# Design review: a minibinder for Bacillaceae dTDP-glucose 4,6-dehydratase

Target sequence: MNRVAIIGGSGFIGHNLTGFLTKNGYHVTILDRNEPKMDVDYRIIDIMDKDNLITNLQNVDSVIHLAAMVGVDSCRLNVDEVMNINFTGTRNVVEACKKNKIKKLLFSSSSEVYGDGVKCPFEETDIKLPKSTYGKAKLNSEEYLRSEAKDDFIVRVVRYFNVYGPSQRTDFVINRLLDKAYQGKELSIYGDGSQTRCFTYITDILMGTYLAFIHEGNFYEDFNIGNDFPVTINDLAEKIVDVLGSKSEVKYIPYGSEGVRDKNMEIYRRIPSINKAKSLLGYEPKVSLEQGLRKVIGERFGNKISIS

Starting binder: MSKERAEFYFMLMKLDLKRLNELLDLLEKSLKDGDKEMSKEAAKQFKEQAKEFIKDVEEFEKELEKE

In silico complex, binder last:
């Protein structure tokens, strides 16, 4: 049985990926600051403590390093944590892998590394122009990992595009809007709602991550993983209201308000090319936004349609 | 001064400079190819990236002032 450690595995993606990998014959050990809320082998770690990582990566064949911080607004408030996880912590993970003779590492990156880009859709070979500290930290980690992907050390980088699912945190745009619409409350949209996103249901993320993880090829490979079907935040809100049968109205909140990112950090176009993942991995996202929303609604609200 | 925070912003400054160089390379290629739309976009992104560089320099300076 292949033994895999998931660093940062107690969060949303790690929880789901654990179940997915277990079904695919892997023995999963979660390494995290926090105890996982599932019945799985785990080790409590401090990513800043290199010796602790070396010890806790014993008897592991491969590593999936999931960065813990998400979202631009969280990064503005927690620069030290972003720095620790992505700058220092990633280096500690690689050193611990080498000490334990671990030969494969998958790193979760983010569409934030692209910024607005120079063109759309975003290709893996495009110039990355991150606009936020979070995006810059992710890109710095990618470049470090590329330089380390040699000799017998294989690195895979996956860049996720707006992951959602029933157990995602409630402050993520889809779950936040769904909860408000279900309650018949006002939907708050940042700016004018014209920003475009490709929302990817968690099962399409798990499949793409797995395919990248098992991929045989160059020492370093990077992949956009996600749905390539764009919607505006306004379109998202309308779809949510329609699917729930909600009476909720939209309220627009200016950028730079308390708790809202500045406009200059907002990425207006986040549309991936997934051609590389399709051709090299056979990757094909299968869950449309409407299908994904109905799955989240069923899991969160029991398939009830709002009557408010 | 947090040495780790100062080093972090210094590395972001290096990342910014690398991006600016890549944008200049893109601009040079697009001008040679006569790709006017890419030339306009590369120049626009160069300006935005230069603003990011200044911001990271300012954050680095703030860390130096925390003695």

The 67-residue binder laid two helices against the dehydratase. The site ran from a helical surface bearing target M83 and F87 to loops carrying V118, I127 and L129, with charges at D80, K136 and E143. All structures were modeled, so every effect on binding described here is a prediction rather than a measurement.

## 1. E4I + R5A + R19L + E52R

Binder E4 touched target M83, while R5, R19 and E52 formed salt bridges with target D80, E143 and K136, respectively. Predicted binding was essentially unchanged, and the starting design remained the parent sequence. Those bridges disappeared, leaving A5 against target M83 and L19 against L139. They seemed dispensable here, unless other changes offset their loss.

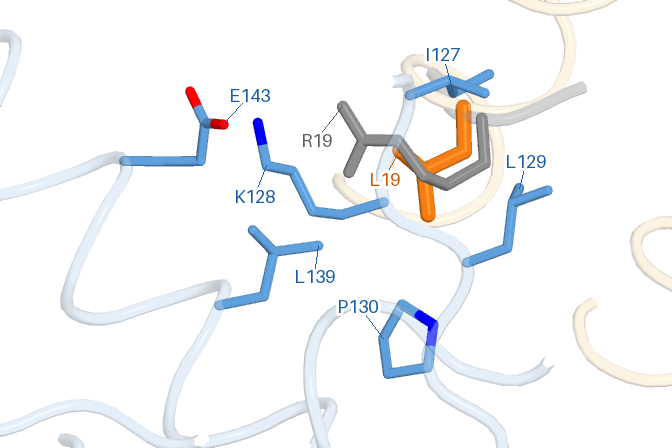
R19L near target L129, L139 and E143, with the old side chain gray, the new one orange and target residues blue. Only one of the repeated predictions is pictured each time, with dashes for its possible hydrogen bonds; the text goes by what most predictions agree on, which may be fewer bonds.

## 2. F8Y + M11L + L12F + E41V

Binder F8 lay against target M83, F87, T133 and A137, while M11, L12 and E41 touched target F87, K136 and V118, respectively. The calculation favored this variant, which became the parent sequence. F12 took over the surface that F8 had covered, and Y8 hydrogen-bonded to target N84 and T88. L11 and V41 kept their predecessors' partners. Fuller aromatic coverage may explain the gain, though no mutation was isolated.

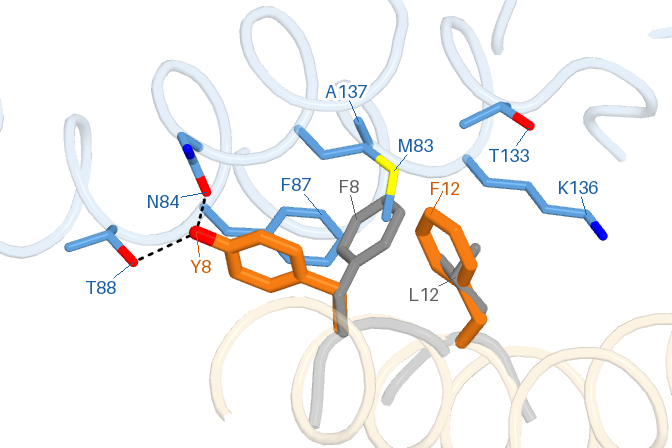
F8Y and L12F among target M83, N84, F87, T88 and K136.

## 3. R5Y + E52Q

Binder R5 and E52 paired with the opposite charges of target D80 and K136. The variant was strongly disfavored by the calculation. It could not be placed reliably on the target, so its contacts were unknown. Lost charge pairing is an incomplete explanation, since variant 1 tolerated losing the same bridges.

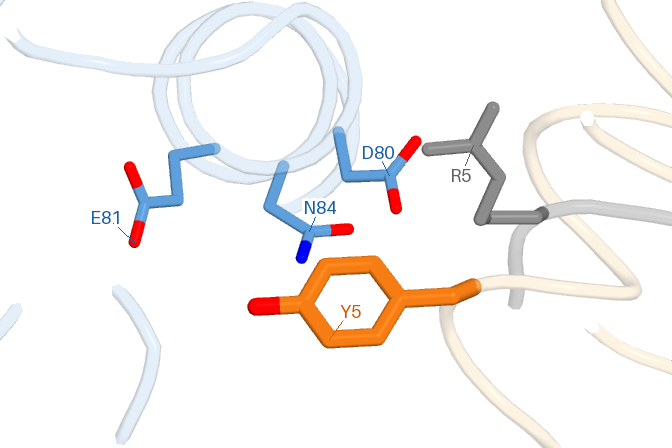
R5Y beside target D80, E81 and N84.

## 4. D56N

On the second helix, binder D56 formed a salt bridge with target K136. Predicted binding was reduced. N56 only grazed the lysine, and because asparagine is close to aspartate in size, the missing charge was the likely cause in this background.

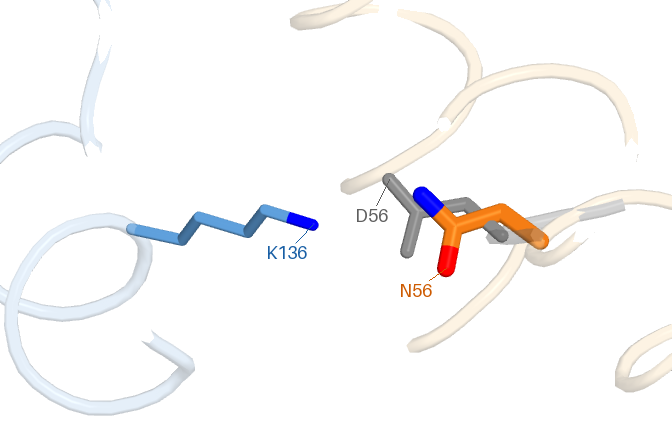
D56N beside target K136.

## 5. L11R + R19V + L26R + E52Q

Binder L11 covered target F87, and L26 covered target V118 and I127. Binder R19 and E52 bridged to target E143 and K136. Predicted binding fell sharply, and no dependable bound arrangement emerged. Putting charged arginines against hydrophobic patches was a plausible cause, although E52Q, shared with variant 3, could also have contributed.

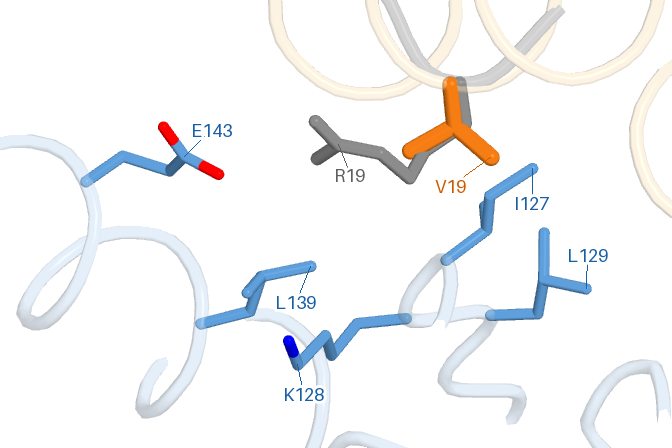
R19V, with the variant laid onto the earlier pose, near target L129, L139 and E143.

## 6. E4M + F12Y + R19L + V41I

Binder F12 nestled among target M83, F87, T133, K136 and A137. Binder E4 brushed target N84, R19 paired with target E143, and V41 touched target V118. The calculation disfavored the combination. Y12 lacked the contacts with target T133 and A137, and L19 lacked the bridge, while M4 and I41 changed little. Since variant 1 tolerated R19L, a poorly accommodated hydroxyl at position 12 seemed the likelier cause.

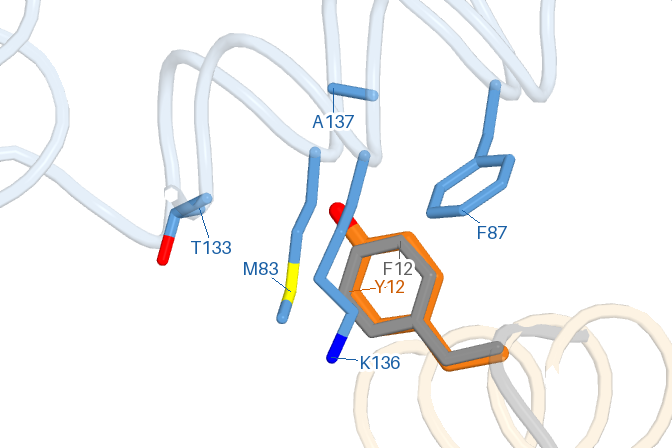
F12Y among target M83, F87, T133, K136 and A137.

## 7. R19K

Binder R19 rested on target L129 and L139 while pairing with E143. Lysine left predicted binding about the same and was not adopted. K19 preserved the bridge and traded packing against target L139 for contact with K128, including a backbone hydrogen bond, apparently an even exchange.

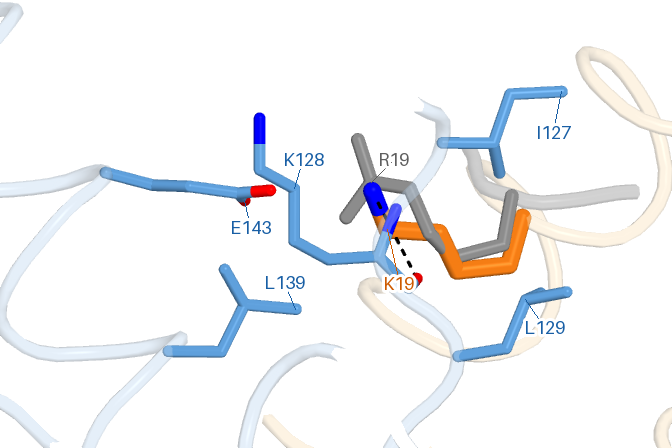
R19K near target K128, L129, L139 and E143.

## 8. Y8F + Q45K

Binder Y8 hydrogen-bonded to target N84 and T88, and binder Q45 to the backbone of target G117. The calculation showed no clear preference, so the parent sequence stayed. Those bonds vanished, but F8 still lay against target M83, N84 and F87, and K45 against target L129. Packing probably mattered more than hydrogen bonding here.

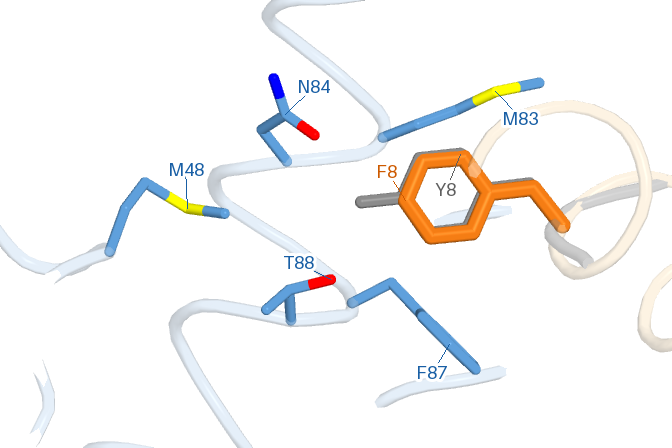
Y8F beside target M83, N84, F87 and T88.

## 9. F12L + L15I + K18R + E52Y

Binder F12 spanned the patch between target M83 and K136, and L15 touched target K136 and L139. Binder K18 and E52 bridged to target E143 and K136. Predicted binding was greatly reduced. The binder shifted, with L12 reaching only target F87 and Y52 unable to keep the bridge. R18 still paired with target E143 but approached the like-charged R146. Poorer fit and repulsion may both have contributed.

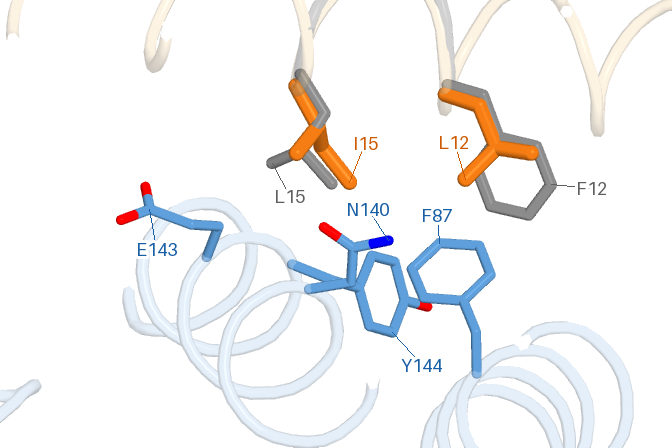
F12L and L15I, with the old binder laid onto the new pose, near target F87, N140, E143 and Y144.

## 10. R5W + L11F + F12E + D56E

Binder L11 and F12 shared target F87, while binder R5 and D56 bridged to target D80 and K136. Predicted binding held roughly steady, and the mutations were not kept. Those bridges were lost, and E56 sat near the like charge of target D80. E12 gave up the ring's packing but hydrogen-bonded to target N140. New aromatic contacts may have compensated: W5 lay along target D80, E81 and N84, and F11 across target F87, N140, E143 and Y144.

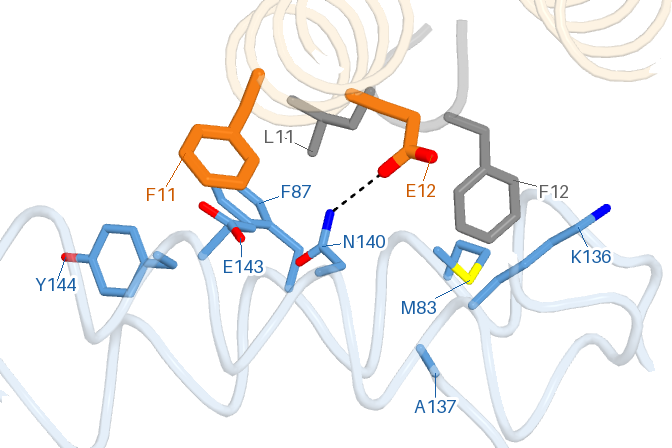
F12E and L11F near target F87, N140, E143 and Y144.

## 11. Y8T

The ring of binder Y8 covered target M83, N84 and F87. Threonine was disfavored by the calculation. T8 reached only target M83, and binder F12 lost contact with target F87. Given the tolerance for phenylalanine in variant 8, the loss probably came from removing the ring.

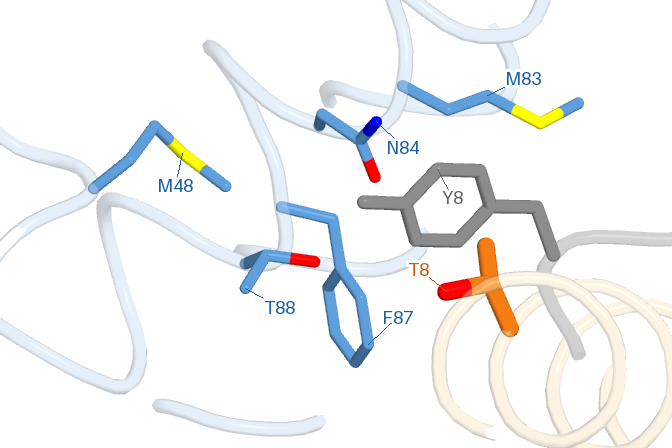
Y8T beside target M83, N84, F87 and T88.

## 12. F12E + L26F + Q45R + D56Y

Binder F12 occupied the target's helical patch, L26 and Q45 met its loops, and D56 paired with target K136. A large reduction in predicted binding followed. F26 and R45 preserved the loop contacts, but E12 scarcely reached the target, and Y56 replaced the bridge with a hydrogen bond. Binder Y8 also lost its hydrogen bonds and its contact with target F87. Unlike variant 10, this one had no F11 to offset the missing ring, which may explain the difference.

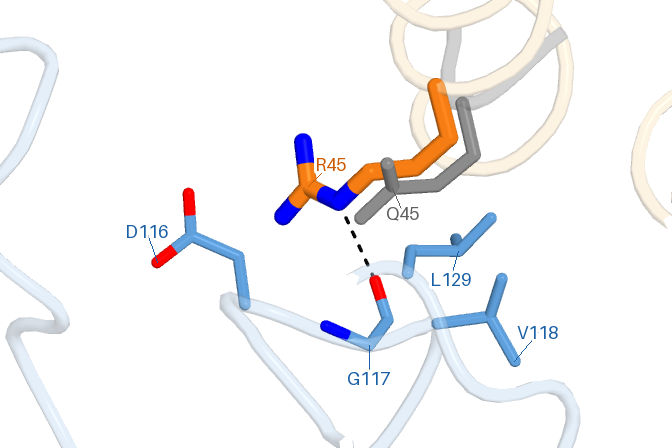
Q45R near target D116, G117, V118 and L129.

## 13. M1G

Binder M1, at the amino terminus, had no persistent target contact. Glycine improved predicted binding and entered the parent sequence. G1 only brushed target D80, but binder R5 and Y9 gained contact with target V79, and Y8 with target D80. Binder Y8 and F12 left target F87, and Y9 left target M83. The helix may have settled differently, though the contacts did not clearly explain the gain.

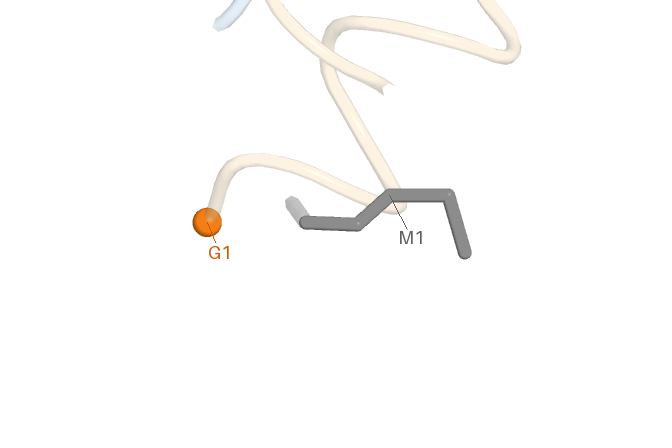
M1G, with the old binder laid onto the new pose and no target residue near enough to draw.

## 14. R19A + F46Y

Binder R19 touched target L129 and L139 and bridged to E143, whereas binder F46 had no lasting target partner. The pair was favored by the calculation and carried forward. A19 barely reached target K128 and L129, Y46 stayed off the interface, and binder L15 gained contact with target N140. Either mutation might have helped seat the helices, but their effects were not separated.

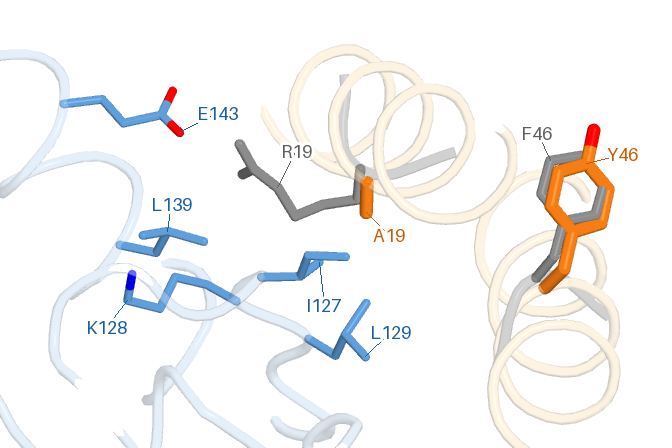
R19A and F46Y, shown with target K128, L129, L139 and E143.

## 15. E22Q + K66E

Binder E22 leaned on target I127, and binder K66 made no regular target contact. Predicted binding was effectively unchanged, so the parent sequence was retained. Q22 kept the contact, which seemed not to need a charge, and E66 remained off the interface.

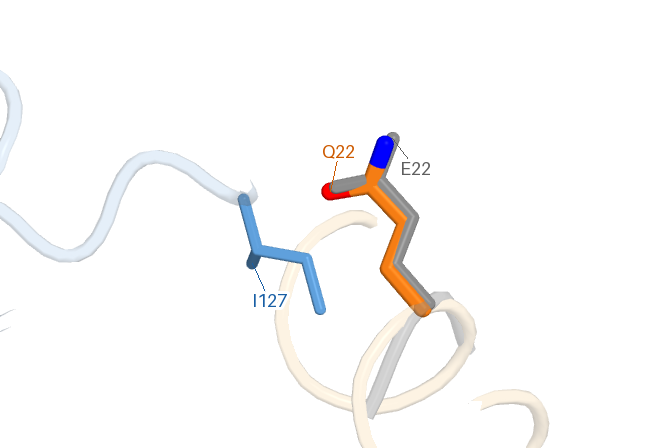
E22Q beside target I127.

## 16. Y8F + L15F

Binder Y8 contacted target D80, M83, N84 and T88, while L15 sat against target K136, L139 and N140. The calculation strongly disfavored this variant. The binder moved, bringing F8 toward target A137 and N140 and leaving F15 with only glancing contact. Because Y8F had been tolerated in an earlier parent sequence, excess bulk at position 15 was the likelier cause.

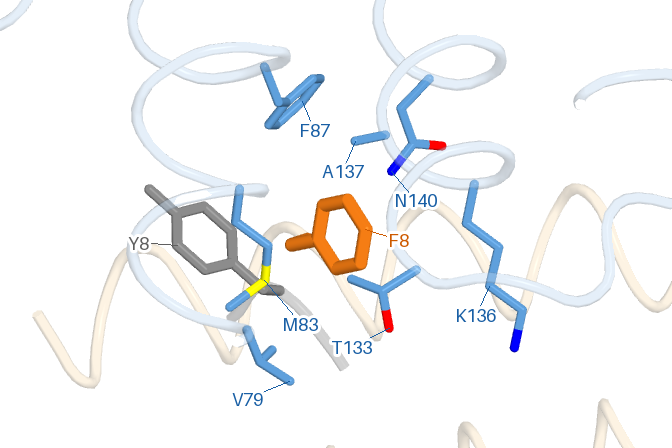
Y8F among target M83, F87, K136, A137 and N140.

## The resulting design and what the target favored

Variant 14 was the best overall, carrying M1G + F8Y + M11L + L12F + R19A + E41V + F46Y. Its predicted binding was greatly improved over the start, and its interface was modeled with confidence.

Final sequence: GSKERAEYYFLFMKLDLKALNELLDLLEKSLKDGDKEMSKVAAKQYKEQAKEFIKDVEEFEKELEKE

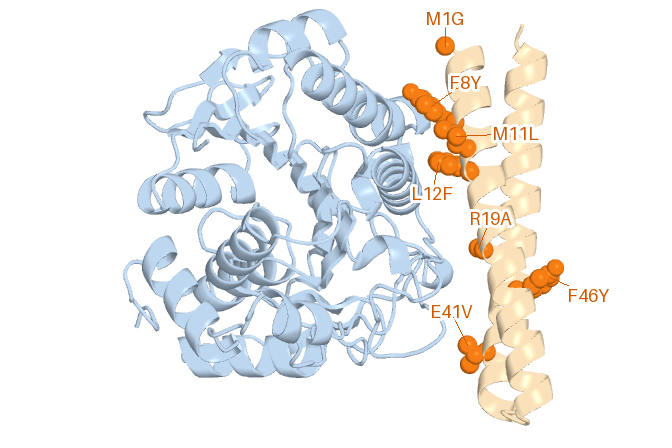
The whole final complex, with the target pale blue, the binder pale orange and side chains that differ from the start as orange spheres.

The predictions favored an aromatic ring at binder position 8 and phenylalanine at 12, both against target M83, with binder L11 on target F87 and L15 on target L139. Hydrophobic binder residues L23, L26 and V41 covered the target loops. The preferred design also paired binder R5 with target D80, K18 with target E143, and E52 and D56 with target K136, although only D56 had its charge removed in isolation. Position 19 needed no salt bridge, with alanine favored alongside Y46, and glycine was preferred at position 1.

The predictions argued against shrinking position 8 or neutralizing D56. Less directly, because those mutations came in groups, they argued against replacing F12 without compensating packing, reshaping L15, or putting arginine at 11 and 26.